# A helical minibinder against a Flavobacteriales OB-fold protein

The target was an OB-fold protein from Flavobacteriales, and the sequence used may represent a single domain of it. The binding site lay across several of its β-strands and the loops flanking them.

Target sequence: MRAFRKELANGRKAVNKCDENGFMALKSEYMKHLKKVYPDSPYLIDIDFEITAPDLYQAYEANEVSADEQYKGKKIAVTGTIGNIGKDVLDNPYVSLEVGYLQSVNCYFSDENNKIISQLGKREKVTIIGKCKGFTLQNVVIQDCSVN

Starting binder, 71 residues in three helices: MKEEIIKKLDKRLEEIKKDLKNGGQFEELIELMLLYKIIKEDEENSEETRKKASKILDEIAKLVKEYKKAN

This is the structural model for those sequences.
Amino acid sequence: MRAFRKELANGRKAVNKCDENGFMALKSEYMKHLKKVYPDSPYLIDIDFEITAPDLYQAYEANEVSADEQYKGKKIAVTGTIGNIGKDVLDNPYVSLEVGYLQSVNCYFSDENNKIISQLGKREKVTIIGKCKGFTLQNVVIQDCSVN
Amino acid sequence: MKEEIIKKLDKRLEEIKKDLKNGGQFEELIELMLLYKIIKEDEENSEETRKKASKILDEIAKLVKEYKKAN
């Protein structure tokens, strides 16, 4: 992992020095290279934001329009404490990251994730990666999730 | 506070039931199911409240099946 971290740091420096067009091209080629060298690295997932479940929920609770502008449609890594694990009525597994009473970030998975999810427990701290779909009723919904 | 939240959810369920025939609100049923599951499993809630939540979960399951057959 030391060589990976050094390459990642070098890529960050190169990206920071590019203009807008050079940034997009360099980022794309650099990510392809890292994926070939470190195919299993969780750091190679193209994540737009890293945030905690409480902070994400608070952003939506404070101003849903502003939070949607920032997070909706984005691939995010959400870290939080598991309040519930189960299957919805469509037999899709889900993990709810509890924020408060009947307030959570609900993360939905495909059944390909059943084995990994079966190893998780309530009150564990996890990071889940998925696509933010916004606020539904009083929960933030994240879809197409994987466990980091 | 818990009772007020539950009453709000009950009201929303009734609104969704009216609108399901028009093809809306399906994603809210999924979120409602997760909320009522928490209410059912919360041992601080009265037995009456937990039984009611259990019946609502059964009703939501039926509504989801009916929606999928129609769509």

All structures and binding outcomes described here were predicted, and none was measured.

At the centre of the site, the target's strands presented Y94, N106, Y108, T136, N139 and V141, a mix of aromatic, polar and aliphatic side chains. Around them, its loops exposed hydrophobic patches at V89 and L90, at Y101 and L102, and at L137. The binder laid helix 2 across this surface, while helices 1 and 3 reached the loops. Each step mutated the best design so far and was compared with it. Mutations always refer to the binder.

## The central strands and their rim

Step 1 introduced E31V/I39N, and predicted affinity was far lower. Binder E31 had hydrogen-bonded to target N106, Y108 and N139 while resting against T136 and V141, and binder I39, further along helix 2, had touched target L102. Valine cannot form those side-chain hydrogen bonds, and asparagine is a poor partner for leucine. Either change could explain why the variant had no reliable placement on the target.

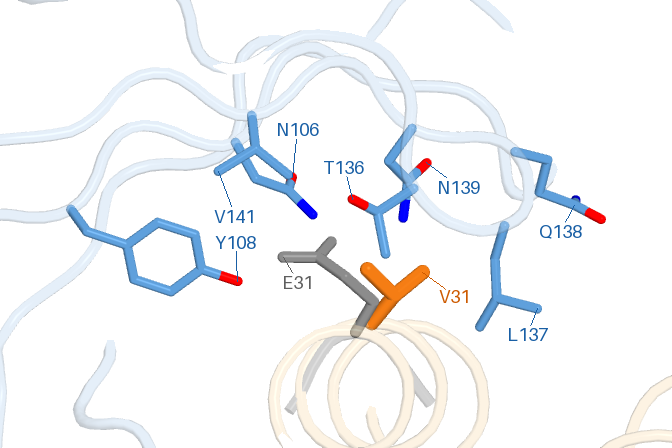
E31V overlaid on the starting pose, with the old side chain in gray, the new one in orange and target residues, including N106, Y108 and N139, in blue. Each close-up shows one of several predicted models, with close polar atoms joined by dashes; the description keeps to bonds found in a majority of the models.

In step 2, K37I/K68I also gave a much lower predicted affinity. Binder K37 on helix 2 had only grazed target G86 and Y94, and K68 on helix 3 had lain against target L90. Isoleucine lacks both the reach and the charge of lysine, which may have mattered at either position. The variant's binding mode was uncertain, and the modest original contacts did not explain so large a drop.

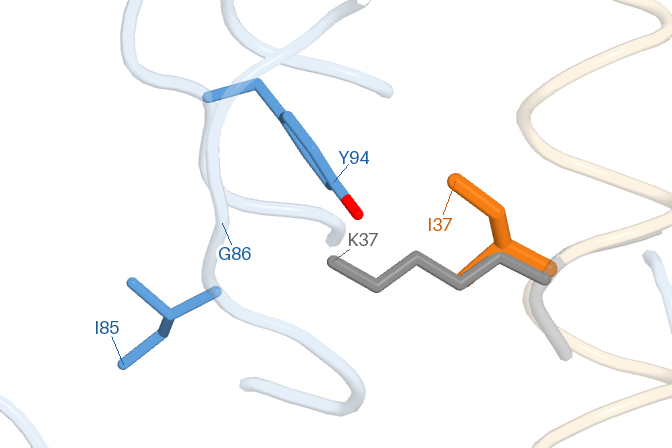
K37I overlaid on the starting pose, beside target I85, G86 and Y94.

With E31K/K68H in step 3, predicted affinity was again far lower, and no convincing complex emerged. The carboxylate of binder E31 could accept hydrogen bonds from the target's asparagine amides and tyrosine hydroxyl, whereas a charged lysine side chain can only donate them. Together with step 1, this suggested a need for an acceptor at position 31, although the histidine replacing K68 beside target L90 may have contributed.

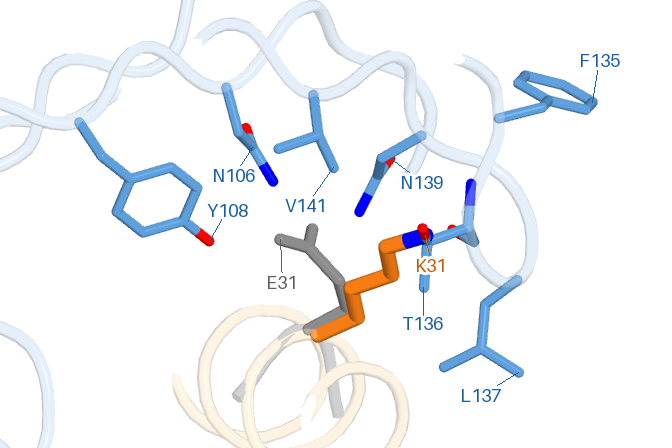
E31K overlaid on the starting pose, among target N106, Y108, T136 and N139.

Step 4 made the single mutation L34E, which sharply lowered predicted affinity. Binder L34, about a helical turn from E31, had sat against target Y94, N106 and Y108. The variant could not be placed with confidence. Leucine suits the faces of tyrosine rings, and a carboxylate in the same spot would probably have shed water without enough compensation.

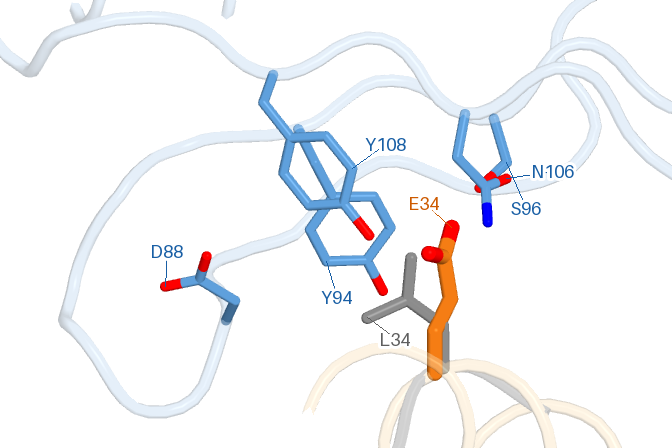
L34E overlaid on the starting pose, facing target D88, Y94, N106 and Y108.

K2W, tried alone in step 5, left predicted affinity far lower. Binder K2, at the start of helix 1, had leaned on target Y101, and with tryptophan there the binding mode became unclear. Lysine can offer an aromatic ring both a flexible aliphatic chain and a positive charge, so the lost charge or the rigid bulk of the indole may have been responsible.

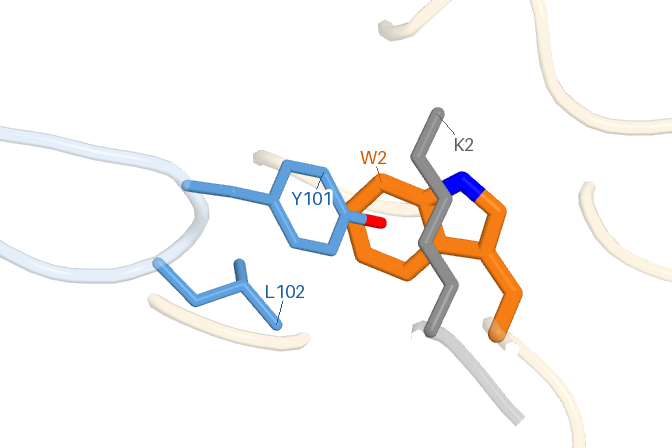
K2W overlaid on the starting pose, near target Y101 and L102.

Step 6 combined K2V/K37H, for another steep fall in predicted affinity. It replaced the lysine next to target Y101 and the one skimming target G86 and Y94, and yielded no dependable bound structure. Both positions had now twice lost a long, positive side chain in an unfavorable variant, but their effects here could not be separated. The starting binder remained the best design so far.

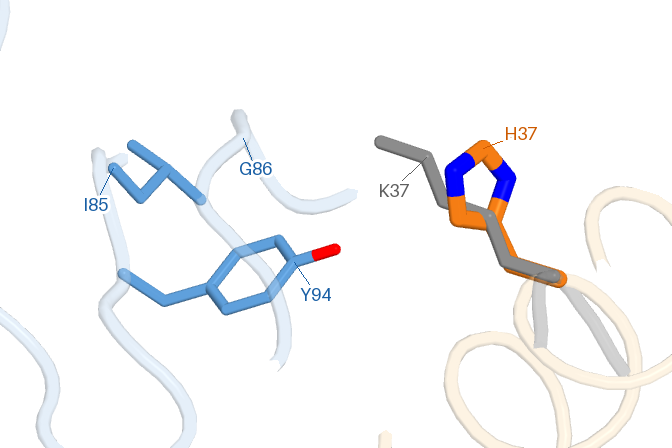
K37H overlaid on the starting pose, next to target I85, G86 and Y94.

## The exposed leucines of the target's loops

Step 7, R12F/F26H, left predicted affinity about the same. On helix 1, F12 lay against target L137 as the arginine had. On helix 2, H26 kept only a faint contact with target L90, which binder V64 now also touched. The changes may have been individually minor or may have offset each other, and neither was kept.

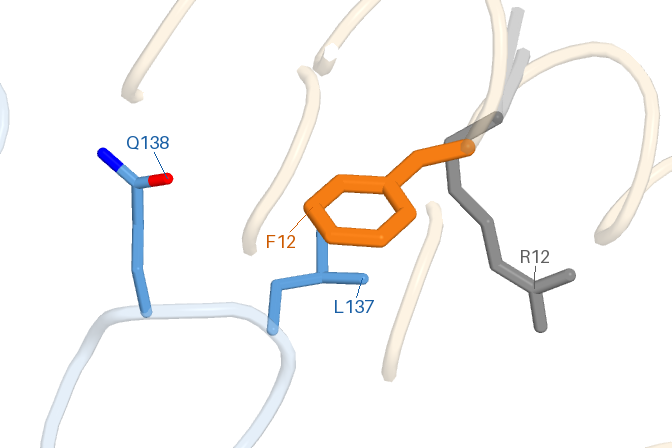
R12F beside target L137 and Q138.

After Q25E/I38V in step 8, predicted affinity was higher. Binder position 25 had no consistent target contact before or after, and V38 met target L102 just as isoleucine had. The new contacts appeared elsewhere: binder I5 touched target Q138, binder K8 hydrogen-bonded to the same glutamine, and binder D42 reached target Y101. The smaller valine may have let the binder settle differently, though the added charge at position 25 could also have helped. Both mutations were carried forward.

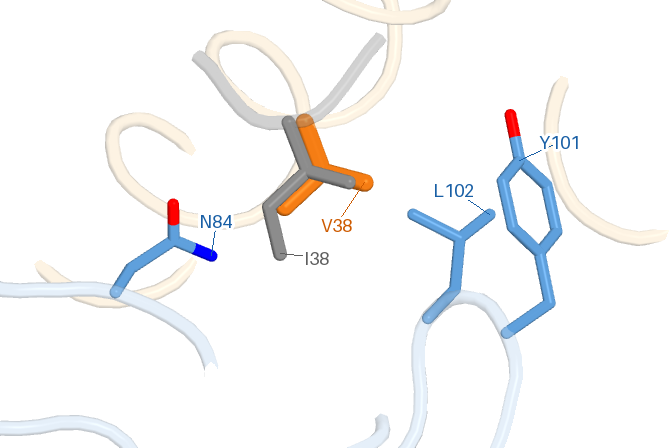
I38V with target N84, Y101 and L102.

Step 9 tried F26I/K51H, with no appreciable change in predicted affinity. I26 preserved the hydrophobic contact with target L90, suggesting that an aromatic ring was not required, and position 51 on helix 3 stayed off the interface. The I5, K8 and D42 contacts gained in step 8 disappeared, so they were probably not the whole reason for that improvement. The variant was set aside.

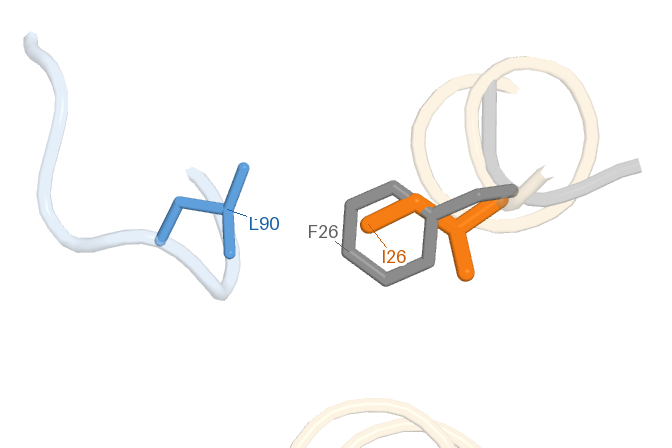
F26I next to target L90.

## The inner and outer faces of helix 2

Step 10 repeated L34E, now on the Q25E/I38V design, and predicted affinity was once more far lower. This time the complex could be examined. Where leucine had nestled against target Y94, N106 and Y108, glutamate only brushed N84, Y94 and N106. Binder I30 lost target L90 and Y108, and binder E28 lost target L137.

New contacts formed at the edges, where binder K8 hydrogen-bonded to the backbone of target L137, binder L9 touched that leucine and binder F26 met target V89. They evidently did not make up for what looked like a loosening of helix 2 from the strands, and L34 was retained.

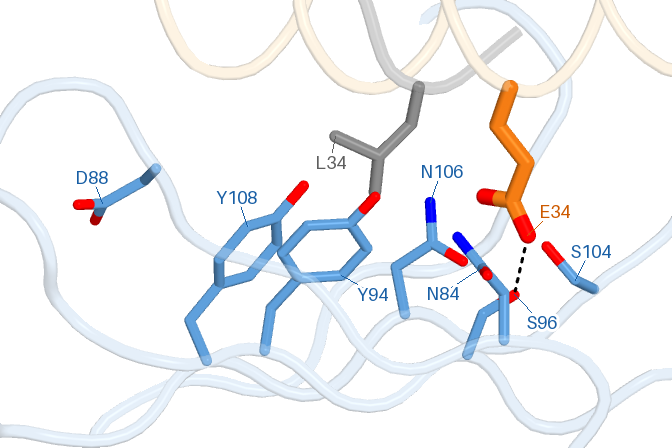
L34E among target N84, D88, Y94, N106 and Y108.

Predicted affinity held level with K40L/S54E in step 11. Neither position 40 on helix 2 nor position 54 on helix 3 made a lasting contact with the target, before or after mutation, which was consistent with the outcome. The pair was not adopted.

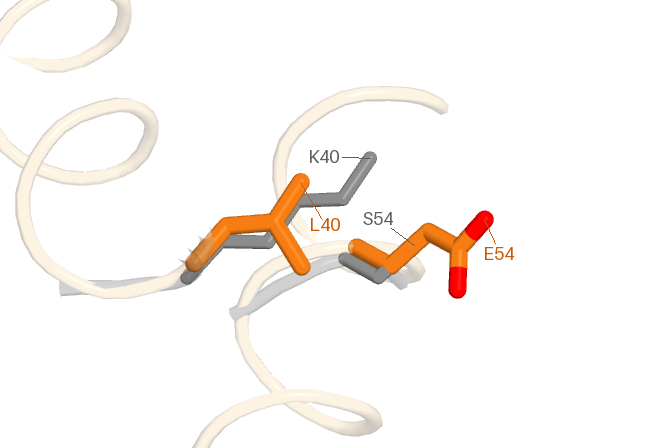
K40L/S54E, with no target residue close enough to be drawn.

## The Y101 and L137 loops

In step 12, K2R made essentially no difference to predicted affinity. Arginine rested on target Y101 as lysine had, although binder I5 and K8 lost their contacts with target Q138. Set beside the tryptophan and valine variants, this suggested that position 2 suited a long, flexible, positively charged side chain. Lysine stayed in the design.

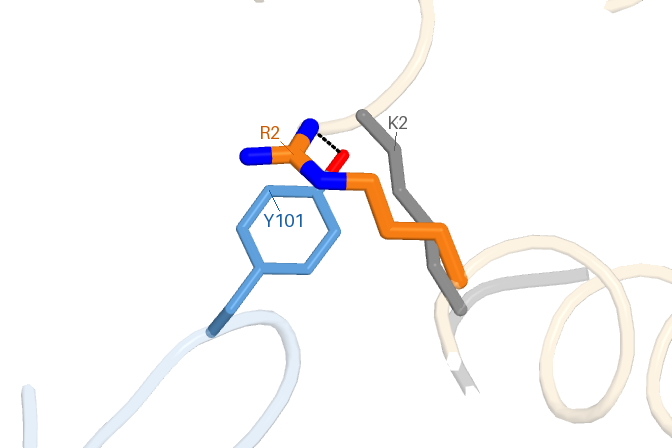
K2R beside target Y101.

Step 13 brought in L9Q/L32N and a far lower predicted affinity. Binder L32 had packed against target L137, while L9 on helix 1 had barely reached target Q138. No trustworthy arrangement was found for the variant. The polar amides may have removed hydrophobic cover from L137, disturbed packing between the binder's own helices, or both. The two binder leucines were retained.

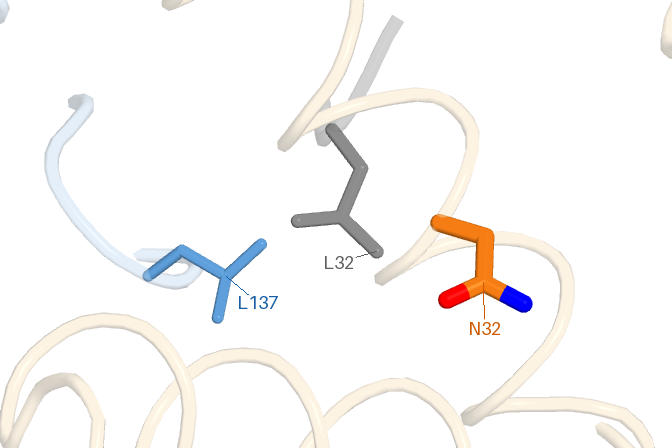
L32N overlaid on the earlier design's pose, near target L137.

## The flanks and ends of helix 2

M33Y, the only mutation in step 14, raised predicted affinity. Tyrosine lay against target D88 and V89, the same partners methionine had, and neighbouring binder L34 gained target D88 while losing N106. A broad, rigid ring with a polar hydroxyl may fit this partly charged, partly hydrophobic patch better than a flexible thioether does. Y33 joined the best design so far.

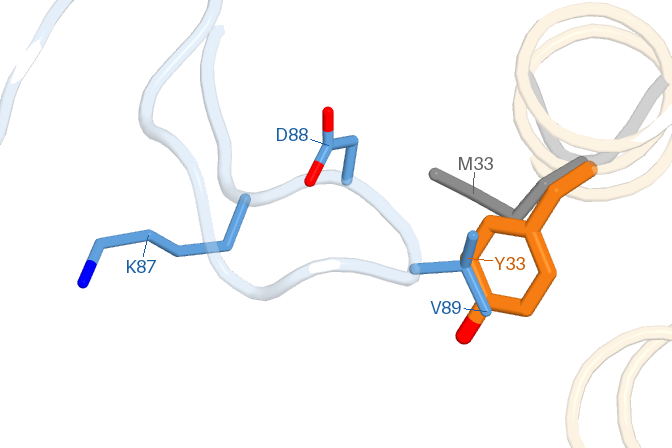
M33Y alongside target K87, D88 and V89.

For I30M/I39M in step 15, predicted affinity was about unchanged. Binder M30 kept target L90 and Y108 and also reached D88 and V89. Binder M39 stayed on target L102, and binder L34 regained target N106. The wider contact brought no net benefit, perhaps because ordering flexible methionines carries an entropic cost, and both isoleucines were kept.

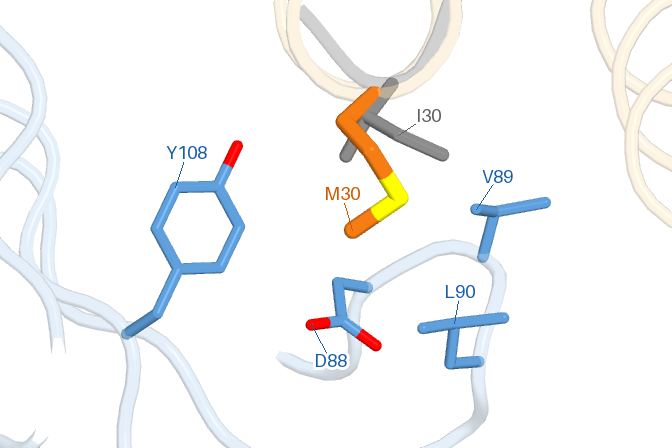
I30M with target D88, V89, L90 and Y108.

Step 16 tested L32I/L35Q, and predicted affinity again stayed much the same. I32 maintained the contact with target L137. Binder L35 had touched target L102, L137 and Q138; glutamine still packed against the two leucines and also hydrogen-bonded to their backbones. Elsewhere, binder I5 gained target Y101 and binder E28 lost target L137. The backbone bonds probably repaid the cost of burying an amide, but the variant was not carried forward.

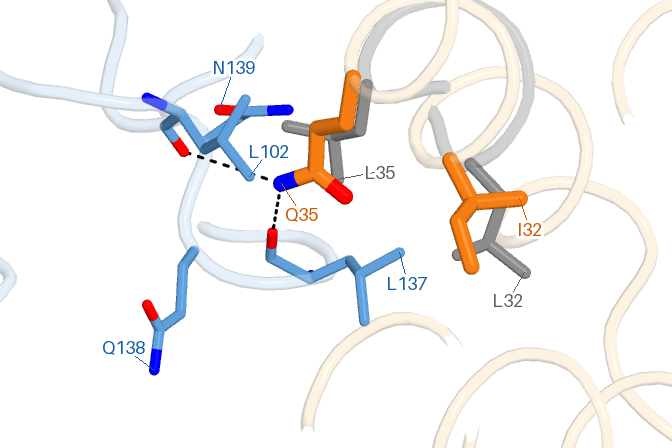
L32I/L35Q near target L102, L137, Q138 and N139.

With G23E/K40L in step 17, predicted affinity was higher, and both mutations were kept. Neither helix 2 position engaged the target consistently before or after, so contacts did not explain the gain. Replacing glycine may have stabilized the start of the helix, and both changes made the binder more negative. K40L had appeared without benefit in step 11, but with a different partner and background, so the gain could not be assigned to G23E alone.

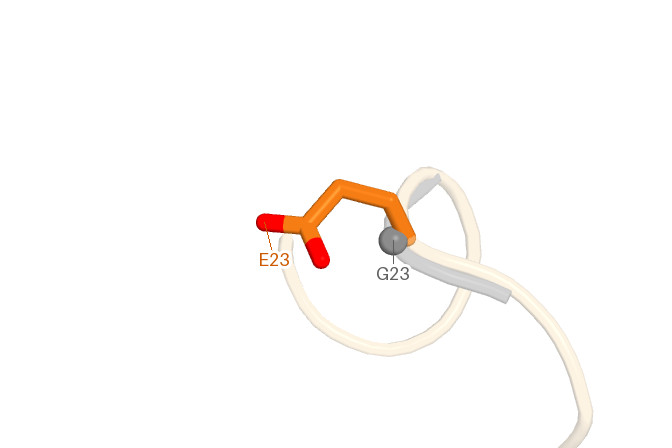
G23E, with no target residue near enough to be shown.

## The whole interface

The best design overall carried G23E/Q25E/M33Y/I38V/K40L. Its predicted affinity was far higher than that of the starting binder, and its interface was modelled with confidence. Most of the original contacts remained. In addition, binder K37 hydrogen-bonded to the backbone of target K87, and binder D42 and N45 hydrogen-bonded to target Y101.

Final sequence: MKEEIIKKLDKRLEEIKKDLKNEGEFEELIELYLLYKVILEDEENSEETRKKASKILDEIAKLVKEYKKAN

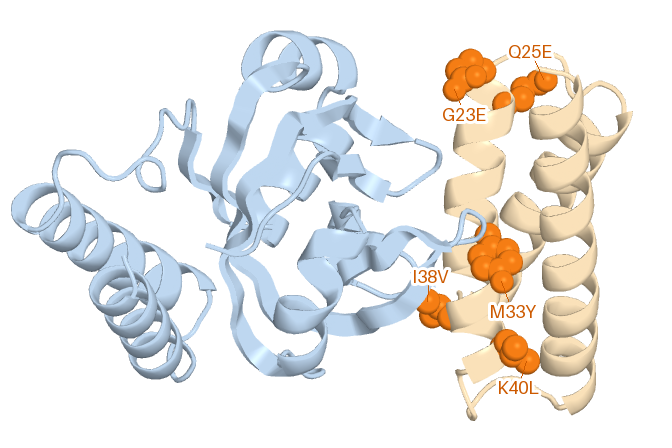
The final complex, with the target in pale blue, the binder in pale orange and side chains that differ from the start as orange spheres.

The predictions favored a helix lying across the target's strands, with glutamate at binder position 31 to accept hydrogen bonds from target N106, Y108 and N139, and leucine at 34 against target Y94 and Y108. At position 33, facing target D88 and V89, they preferred tyrosine to methionine.

Around that centre, the favored designs covered the target's exposed leucines with hydrophobic side chains: binder positions 26 and 30 on L90, 32 on L137, and 5, 35, 38 and 39 on L102. Hydrophobic swaps were tolerated where tried among these, as was a glutamine at 35 that found backbone partners. Position 2 accepted lysine or arginine beside target Y101. Glutamates at 23 and 25, off the interface, each arrived in a favorable pair.

The clearest things to avoid were glutamate at 34 and tryptophan at 2, each of which greatly lowered predicted affinity on its own. On the less certain evidence of paired mutations, the predictions also disfavored replacing E31, exchanging K2 for valine, swapping K37 or K68 for isoleucine or histidine, and putting polar amides at 9, 32 or 39.